# Shaping a nanobody against an ANTAR domain protein

The target is an ANTAR domain-containing protein from Actinomycetes, and the sequence used here may be a single domain of it. Its binding site is mostly helical, with some loop residues, and mixes hydrophobic side chains with charged and polar ones.

Target sequence: MGTSSELNGVLSERHVIAIAVGMLMQRCKLRRIDATRRLTQVATVSKVSMFDAASLLIDTHPRPLRPEYN

Starting nanobody (VHH): QLQLQESGPGLVKPSETLSLTCTVSGGSVSDRRYTWGWIRQPPGKGLEWIGHIYLGDRTSYNPSLENRVTISVDTSKNQFSLKLSSVTAADTAVYYCARGEFDFERGVSSTYRGQGTLVTVSS

Backbone model:
């Protein structure tokens, strides 16, 4: 629940990448162009596509829709 | 505690397929935050990345090996595996399974690897 896979069930690759860029902008205090470059750098060193790098970021730092006190 | 344990034959004949399995305990191969991969070190040489599987079913392989490598996951056994076909003496190495994690804030990665298993290719 709240994973990149569940989020991607209704979203395009462009939306997933935009979400990841937004997360980087907030977390790393980066302008959009710099956050995009950071994601590209991670994709390159990790040997994955931009979409997969974005999906990995989202899965690493999920935003819960609702906290579970489980 | 995460543990990765390599298993498989230590001796493989040339032209045959090297097949190894990594058993994961203290974690799940289905955890989408991580990549699950293989690294090797030929005698007297440095570490060479072979490839990884991530997001459940996506793979990325070292271009020098990609025509001979398959990495797969068995979620029911919490294992992932390596098959390397058409082996030669050059494929003799210590093989390690590994879990990868990326630090997006620093743009770096880290790897947790097993103890390794020697595979010798000998005629």
């Amino acid at each position: 629940m709240g994973t990149s896979s569940e989020l991607n069930g209704v979203l395009s690759e462009r939306h997933v990448i935009a979400i990841a860029v937004g997360m980087l902008m907030q977390r790393c205090k980066l302008r959009r162009i710099d956050a995009t470059r950071r994601l590209t750098q991670v994709a390159t060193v990790s040997k994955v596509s931009m979409f997969d790098a974005a999906s990995l970021l989202i899965d690493t730092h999920p935003r819960p829709l609702r906290p579970e006190y489980n | 505690q995460l543990q990765l344990q390599e298993s498989g034959p230590g001796l493989v004949k040339p032209s045959e397929t090297l097949s190894l399995t990594c058993t994961v305990s203290g974690g799940s191969v289905s955890d989408r935050r991580y990549t699950w991969g293989w690294i090797r070190q030929p005698p007297g040489k440095g570490l060479e990345w072979i490839g990884h599987i991530y997001l459940g079913d996506r793979t990325s392989y070292n271009p020098s090996l990609e025509n001979r490598v398959t990495i797969s996951v068995d979620t029911s056994k919490n294992q992932f595996s390596l098959k390397l076909s058409s082996v030669t003496a050059a494929d003799t190495a210590v093989y390690y399974c590994a879990r990868g994690e990326f630090d997006f804030e620093r743009g770096v990665s880290s790897t947790y690897r097993g103890q390794g298993t020697l595979v010798t290719v000998s005629s």

All structures and binding outcomes here are computed predictions, not experimental measurements. Each step compares a variant with the working design, meaning the best one so far. Residues are numbered sequentially along each chain, without an antibody numbering scheme, and all edits are in the binder.

## CDR3 and CDR2 against the helices

What does G107E do in CDR3? It is disfavored by the calculation. The binder's glycine only grazes target Q41, V42 and V45, and with glutamate the model finds no reliable placement for the nanobody. There may be little room for a side chain here, or the loop may need glycine's flexible backbone.

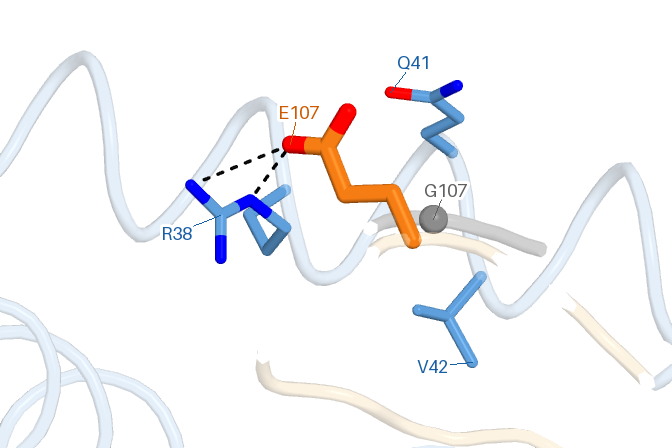
G107E is shown with the old residue in gray, the new one in orange and target R38, Q41 and V42 in blue. Throughout, dashed lines are the polar contacts of just the one model drawn; some don't hold up in repeat predictions, and the text doesn't count them.

How does Y54V fare in CDR2? Predicted binding is about the same, so tyrosine stays. The tyrosine rests against target V48 and D52 and hydrogen-bonds to D52, whereas valine meets target V48 and L56. In CDR3, binder V108 replaces F102 against target S46, and binder F104 loses its backbone hydrogen bond to target R38. The gains and losses seem to cancel.

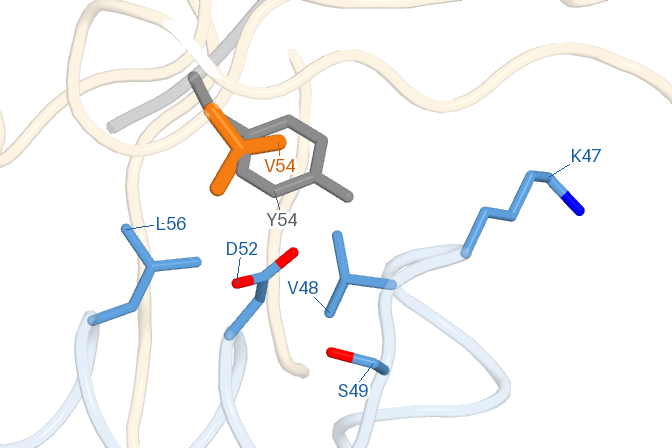
Y54V appears with target K47, V48, S49, D52 and L56.

What follows from R58F, also in CDR2? The variant is far less likely to bind, by the model. Arginine forms a salt bridge with target D52, which an uncharged aromatic ring cannot supply. The variant has no dependable pose, so the missing charge pair is a plausible cause that its contacts cannot confirm.

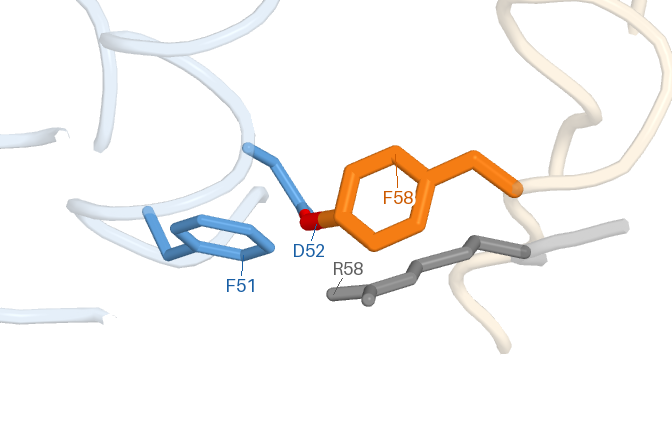
R58F is drawn beside target F51 and D52.

Does L55M change the fit of CDR2? The calculation is essentially indifferent, and leucine is retained. Both hydrophobic side chains lie against target D52, S55 and L56, suggesting that either shape suits this surface. Binder F104 also reaches target A53, and the backbone of binder G107 hydrogen-bonds to target Q41, without a net benefit.

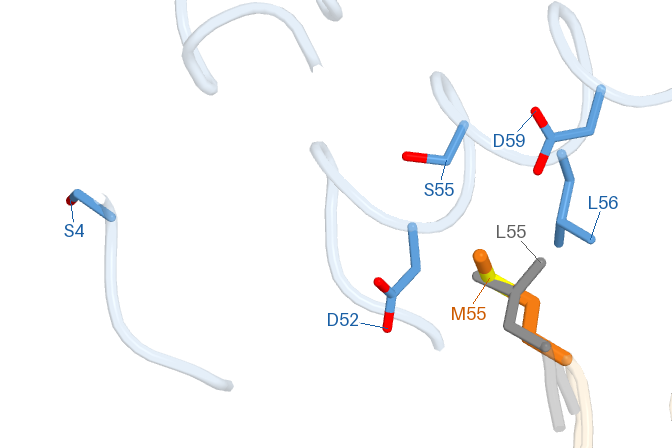
L55M is shown with target residues including D52, S55, L56 and D59.

What happens when R58S puts a small polar residue in CDR2? It is predicted to weaken binding. Serine can make hydrogen bonds, but it has neither the charge nor the reach that arginine uses to pair with target D52. The model cannot settle on a trustworthy arrangement of this complex.

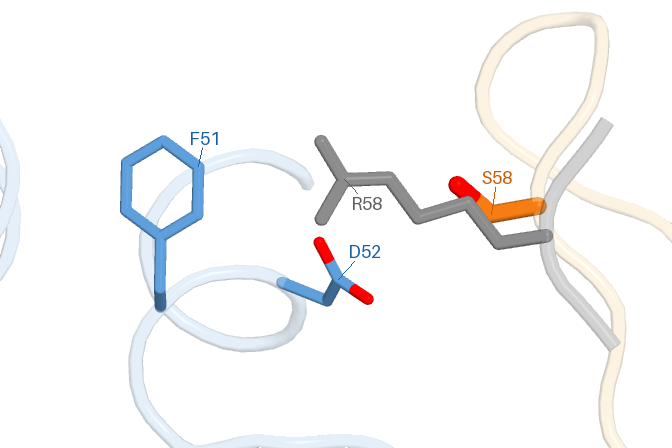
R58S appears next to target F51 and D52.

## CDR3 around target R38

How does the interface respond to R106W? Predicted binding hardly moves, and the edit is set aside. Arginine only brushes target R38, and tryptophan only brushes target V45, so this position appears peripheral. Elsewhere, binder V108 gains contact with target S46, while the backbone of binder F104 loses its hydrogen bond to target R38.

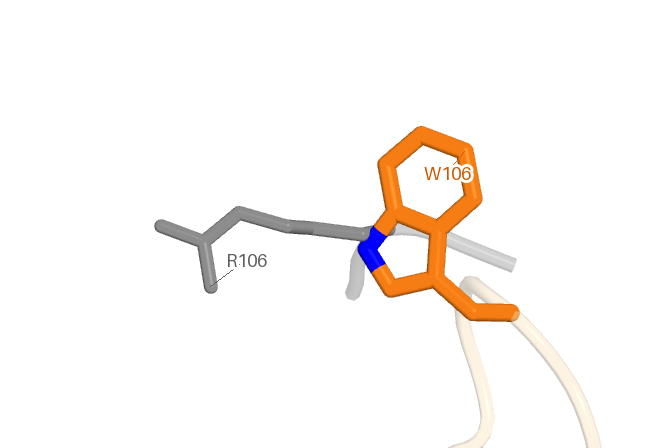
R106W is shown with the old binder laid onto the new pose and no target residue near enough to draw.

What do E105D and V108S do together? The modelled interface improves greatly, and both edits enter the working design. The shorter aspartate keeps the backbone hydrogen bond to target R38 and adds a salt bridge with target R27. Serine lightly touches target V42 and V45, where valine had no consistent contact. Binder F104 now meets target L39, and the backbone of binder G107 hydrogen-bonds to target Q41. The loop may be seating more closely, but neither edit can be credited alone.

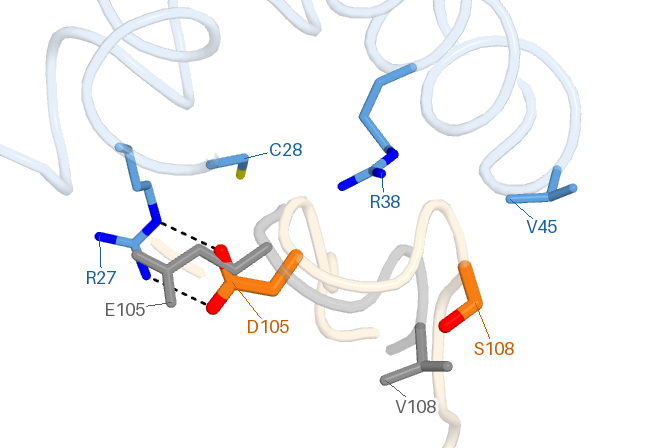
E105D and V108S are drawn with target R27, C28, R38 and V45.

How does G107K fare in this revised loop? The calculation strongly disfavors it. Glycine's backbone hydrogen bond to target Q41 disappears, and lysine finds no lasting partner. Binder D105 loses its backbone bond to target R38, while binder R106 moves against that same arginine, bringing positive charges together. Although binder F104 gains target A53, the rearrangement seems costly.

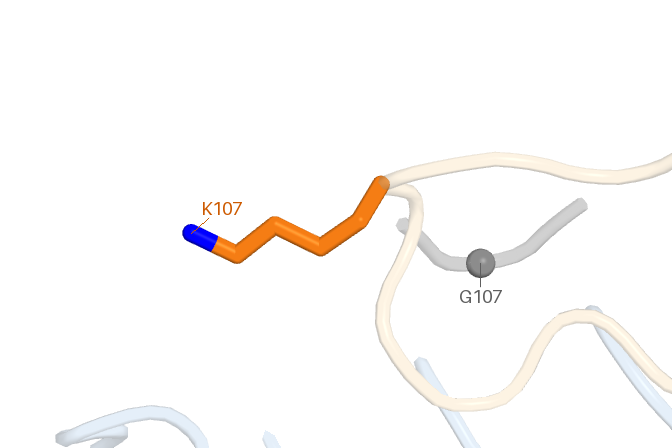
G107K is shown with the old binder superimposed on the new pose and no target residue within drawing range.

What about a hydrophobic side chain there, with G107L? The modelled interface deteriorates sharply. Leucine lies against target R38 and Q41 in place of glycine's backbone hydrogen bond. Binder F102 shifts onto target V45 and away from target S46, V48 and L56, suggesting that making room for leucine disturbs packing elsewhere in the loop.

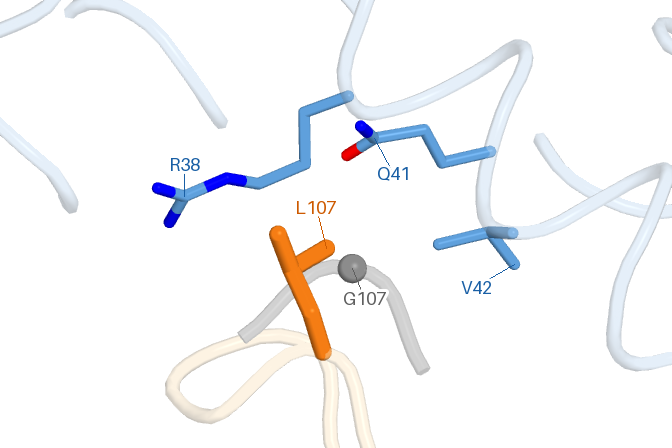
G107L appears with target R38, Q41 and V42.

What is the effect of F104L in CDR3? Binding is predicted to become much weaker. Phenylalanine nestles among target L24, L39, V42, L56, L57 and H61, with its backbone hydrogen-bonded to target R38. The leucine variant yields no convincing pose. Leucine is also hydrophobic, but it probably cannot fill the space occupied by the broad, flat ring.

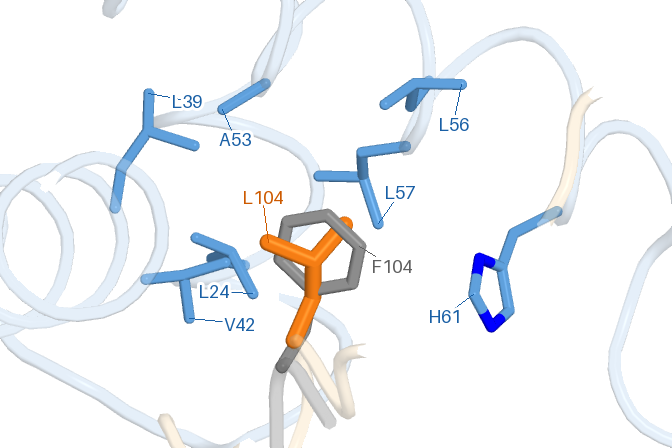
F104L is drawn among target L24, L39, V42, A53, L56, L57 and H61.

## The surface around target D52 and L56

What comes of removing a hydroxyl from CDR2 with Y54F? The edit is favored by the calculation and is carried forward. The ring gives up its hydrogen bond to target D52, stays against target V48 and D52, and adds target L56. Binder F104 also gains target A53. Valine reached target L56 earlier without an advantage, so the benefit may come from keeping a full ring while making it less polar.

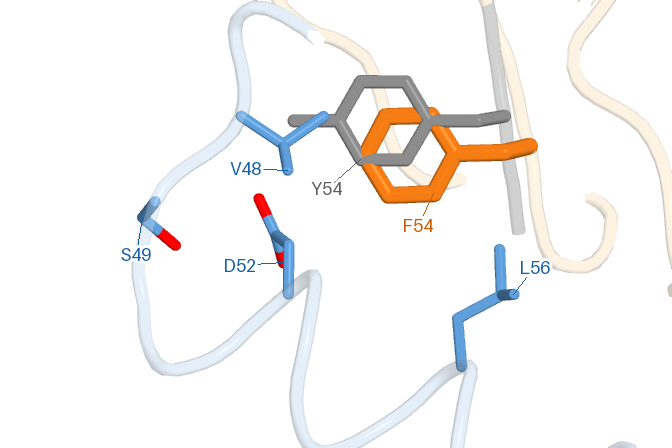
Y54F is shown beside target V48, S49, D52 and L56.

How does R58L compare with this working design? By the model, it is much less likely to bind. Here arginine leans on target F51, forms a salt bridge with target D52 and hydrogen-bonds to target S55. Leucine merely skims target D52, and binder H52 loses its hydrogen bond to the backbone of target K47. Together with the phenylalanine and serine variants, this points to a need for a long, positively charged side chain.

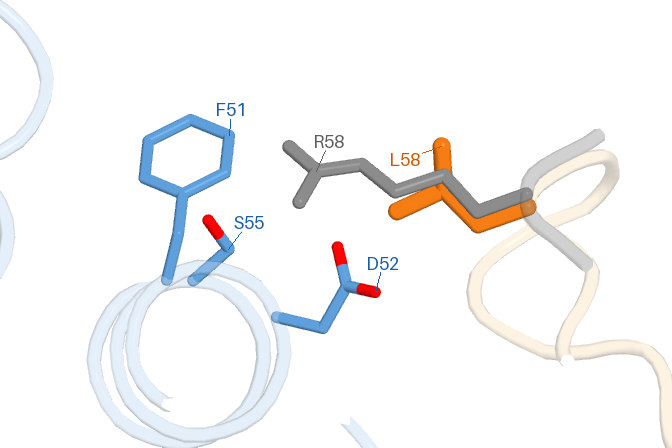
R58L appears with target F51, D52 and S55.

What does exchanging a ring for a branched chain, F102L, do in CDR3? It is predicted to strengthen binding and joins the working design. Both residues contact target V42, S46 and L56, but leucine trades target V48 for A53. Its branched tip may fit better beside the small alanine than a rigid ring does.

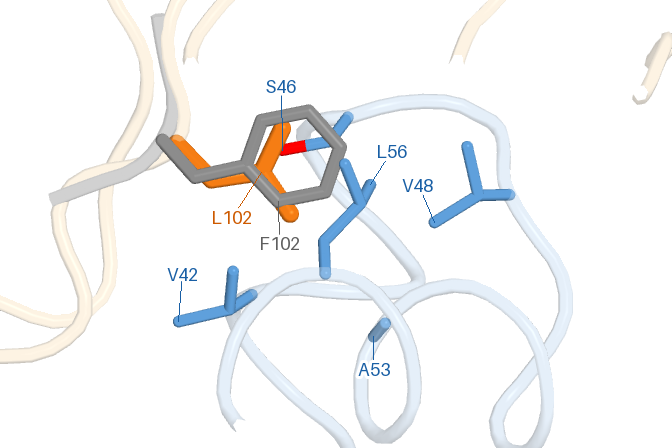
F102L is drawn with target V42, S46, V48, A53 and L56.

## CDR3 packing and the CDR1 edge

What happens when F104L is paired with S109D? The pair is heavily disfavored by the calculation. Leucine keeps the backbone bond to target R38 and contacts target L24 and L57, but lacks the ring's contacts with target L39, V42, A53, L56 and H61. Aspartate sits against target V45 and S46, which serine only grazed. The earlier result for F104L alone makes the lost ring the likely cause, while the effect of S109D itself is unknown.

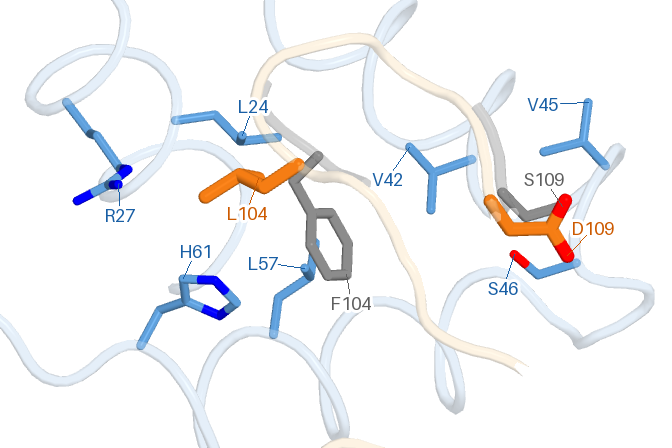
F104L and S109D are shown with target L24, R27, V42, V45, S46, L57 and H61.

Does moving the side-chain branch with L102I matter? The modelled interface is about as good as before, and leucine remains. Isoleucine holds on to target V42 and S46 but leaves A53 and L56, while binder F104 loses target L39 and A53. The contacts do not explain why these losses cost so little.

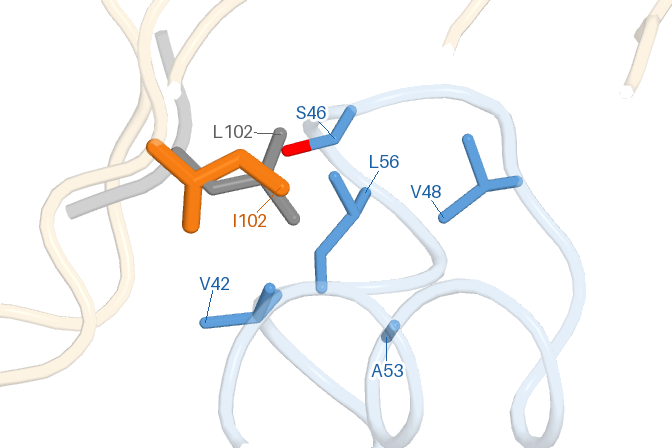
L102I appears among target V42, S46, V48, A53 and L56.

How do R32H in CDR1 and S108D in CDR3 fare together? Predicted binding is essentially unchanged, and neither is kept. Histidine stays against target D59, with a hydrogen bond replacing arginine's salt bridge. Aspartate, like serine, makes only glancing contact with target V42 and V45. Both positions may be tolerant, although opposing effects could also cancel.

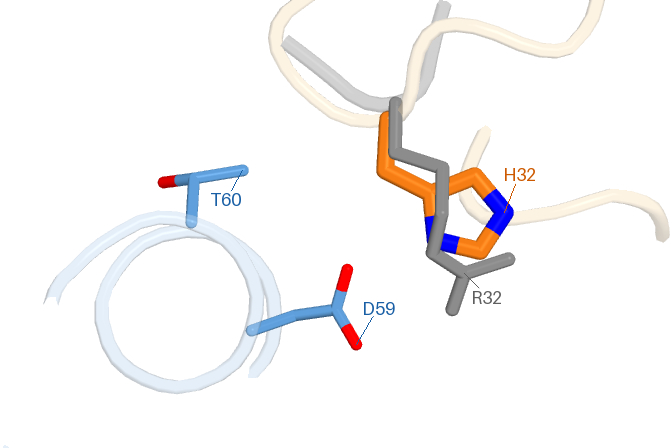
R32H is drawn beside target D59 and T60.

What does G107H do to CDR3? It is predicted to weaken binding greatly. Histidine rests on target Q41 but does not keep glycine's backbone hydrogen bond to it, and binder F104 loses target L56. Acidic, basic, aliphatic and aromatic replacements all fare poorly, which suggests a restriction on size or backbone shape.

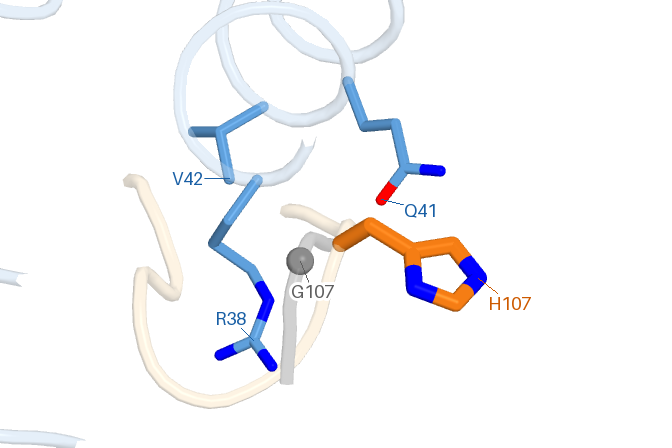
G107H is shown with target R38, Q41 and V42.

## The whole interface

The best design of the series carries Y54F, F102L, E105D and V108S. The calculation favors it over the starting nanobody by a wide margin, and its interface is predicted with confidence.

Final nanobody: QLQLQESGPGLVKPSETLSLTCTVSGGSVSDRRYTWGWIRQPPGKGLEWIGHIFLGDRTSYNPSLENRVTISVDTSKNQFSLKLSSVTAADTAVYYCARGELDFDRGSSSTYRGQGTLVTVSS

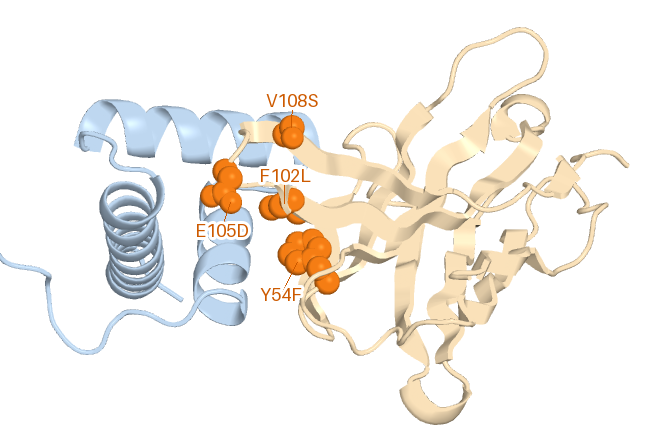
The final complex shows the target in pale blue and the binder in pale orange, with side chains that differ from the start as orange spheres.

## What this target wants from a binder

The predictions favor a CDR3 that fits hydrophobic side chains against the target's helices. Binder position 104 calls for phenylalanine's broad ring, against target L39, V42, A53, L56, L57 and H61, while position 102 suits an aliphatic residue such as leucine or isoleucine. Glycine is preferred at 107, where the backbone bonds to target Q41. Binder D105 and S108 are favored as a pair, with the aspartate reaching target R27.

In CDR2, the predictions favor arginine at 58 to pair with target D52, and a nonpolar ring at 54 against target V48 and L56. Binder W49, H52 and S60 meet the target around K47, though no edit probes their importance. Binder positions 55 and 106, and perhaps 32, appear more forgiving.

By the model, the changes to avoid are a large side chain at binder position 107, an uncharged replacement for R58, and shrinking F104 to leucine.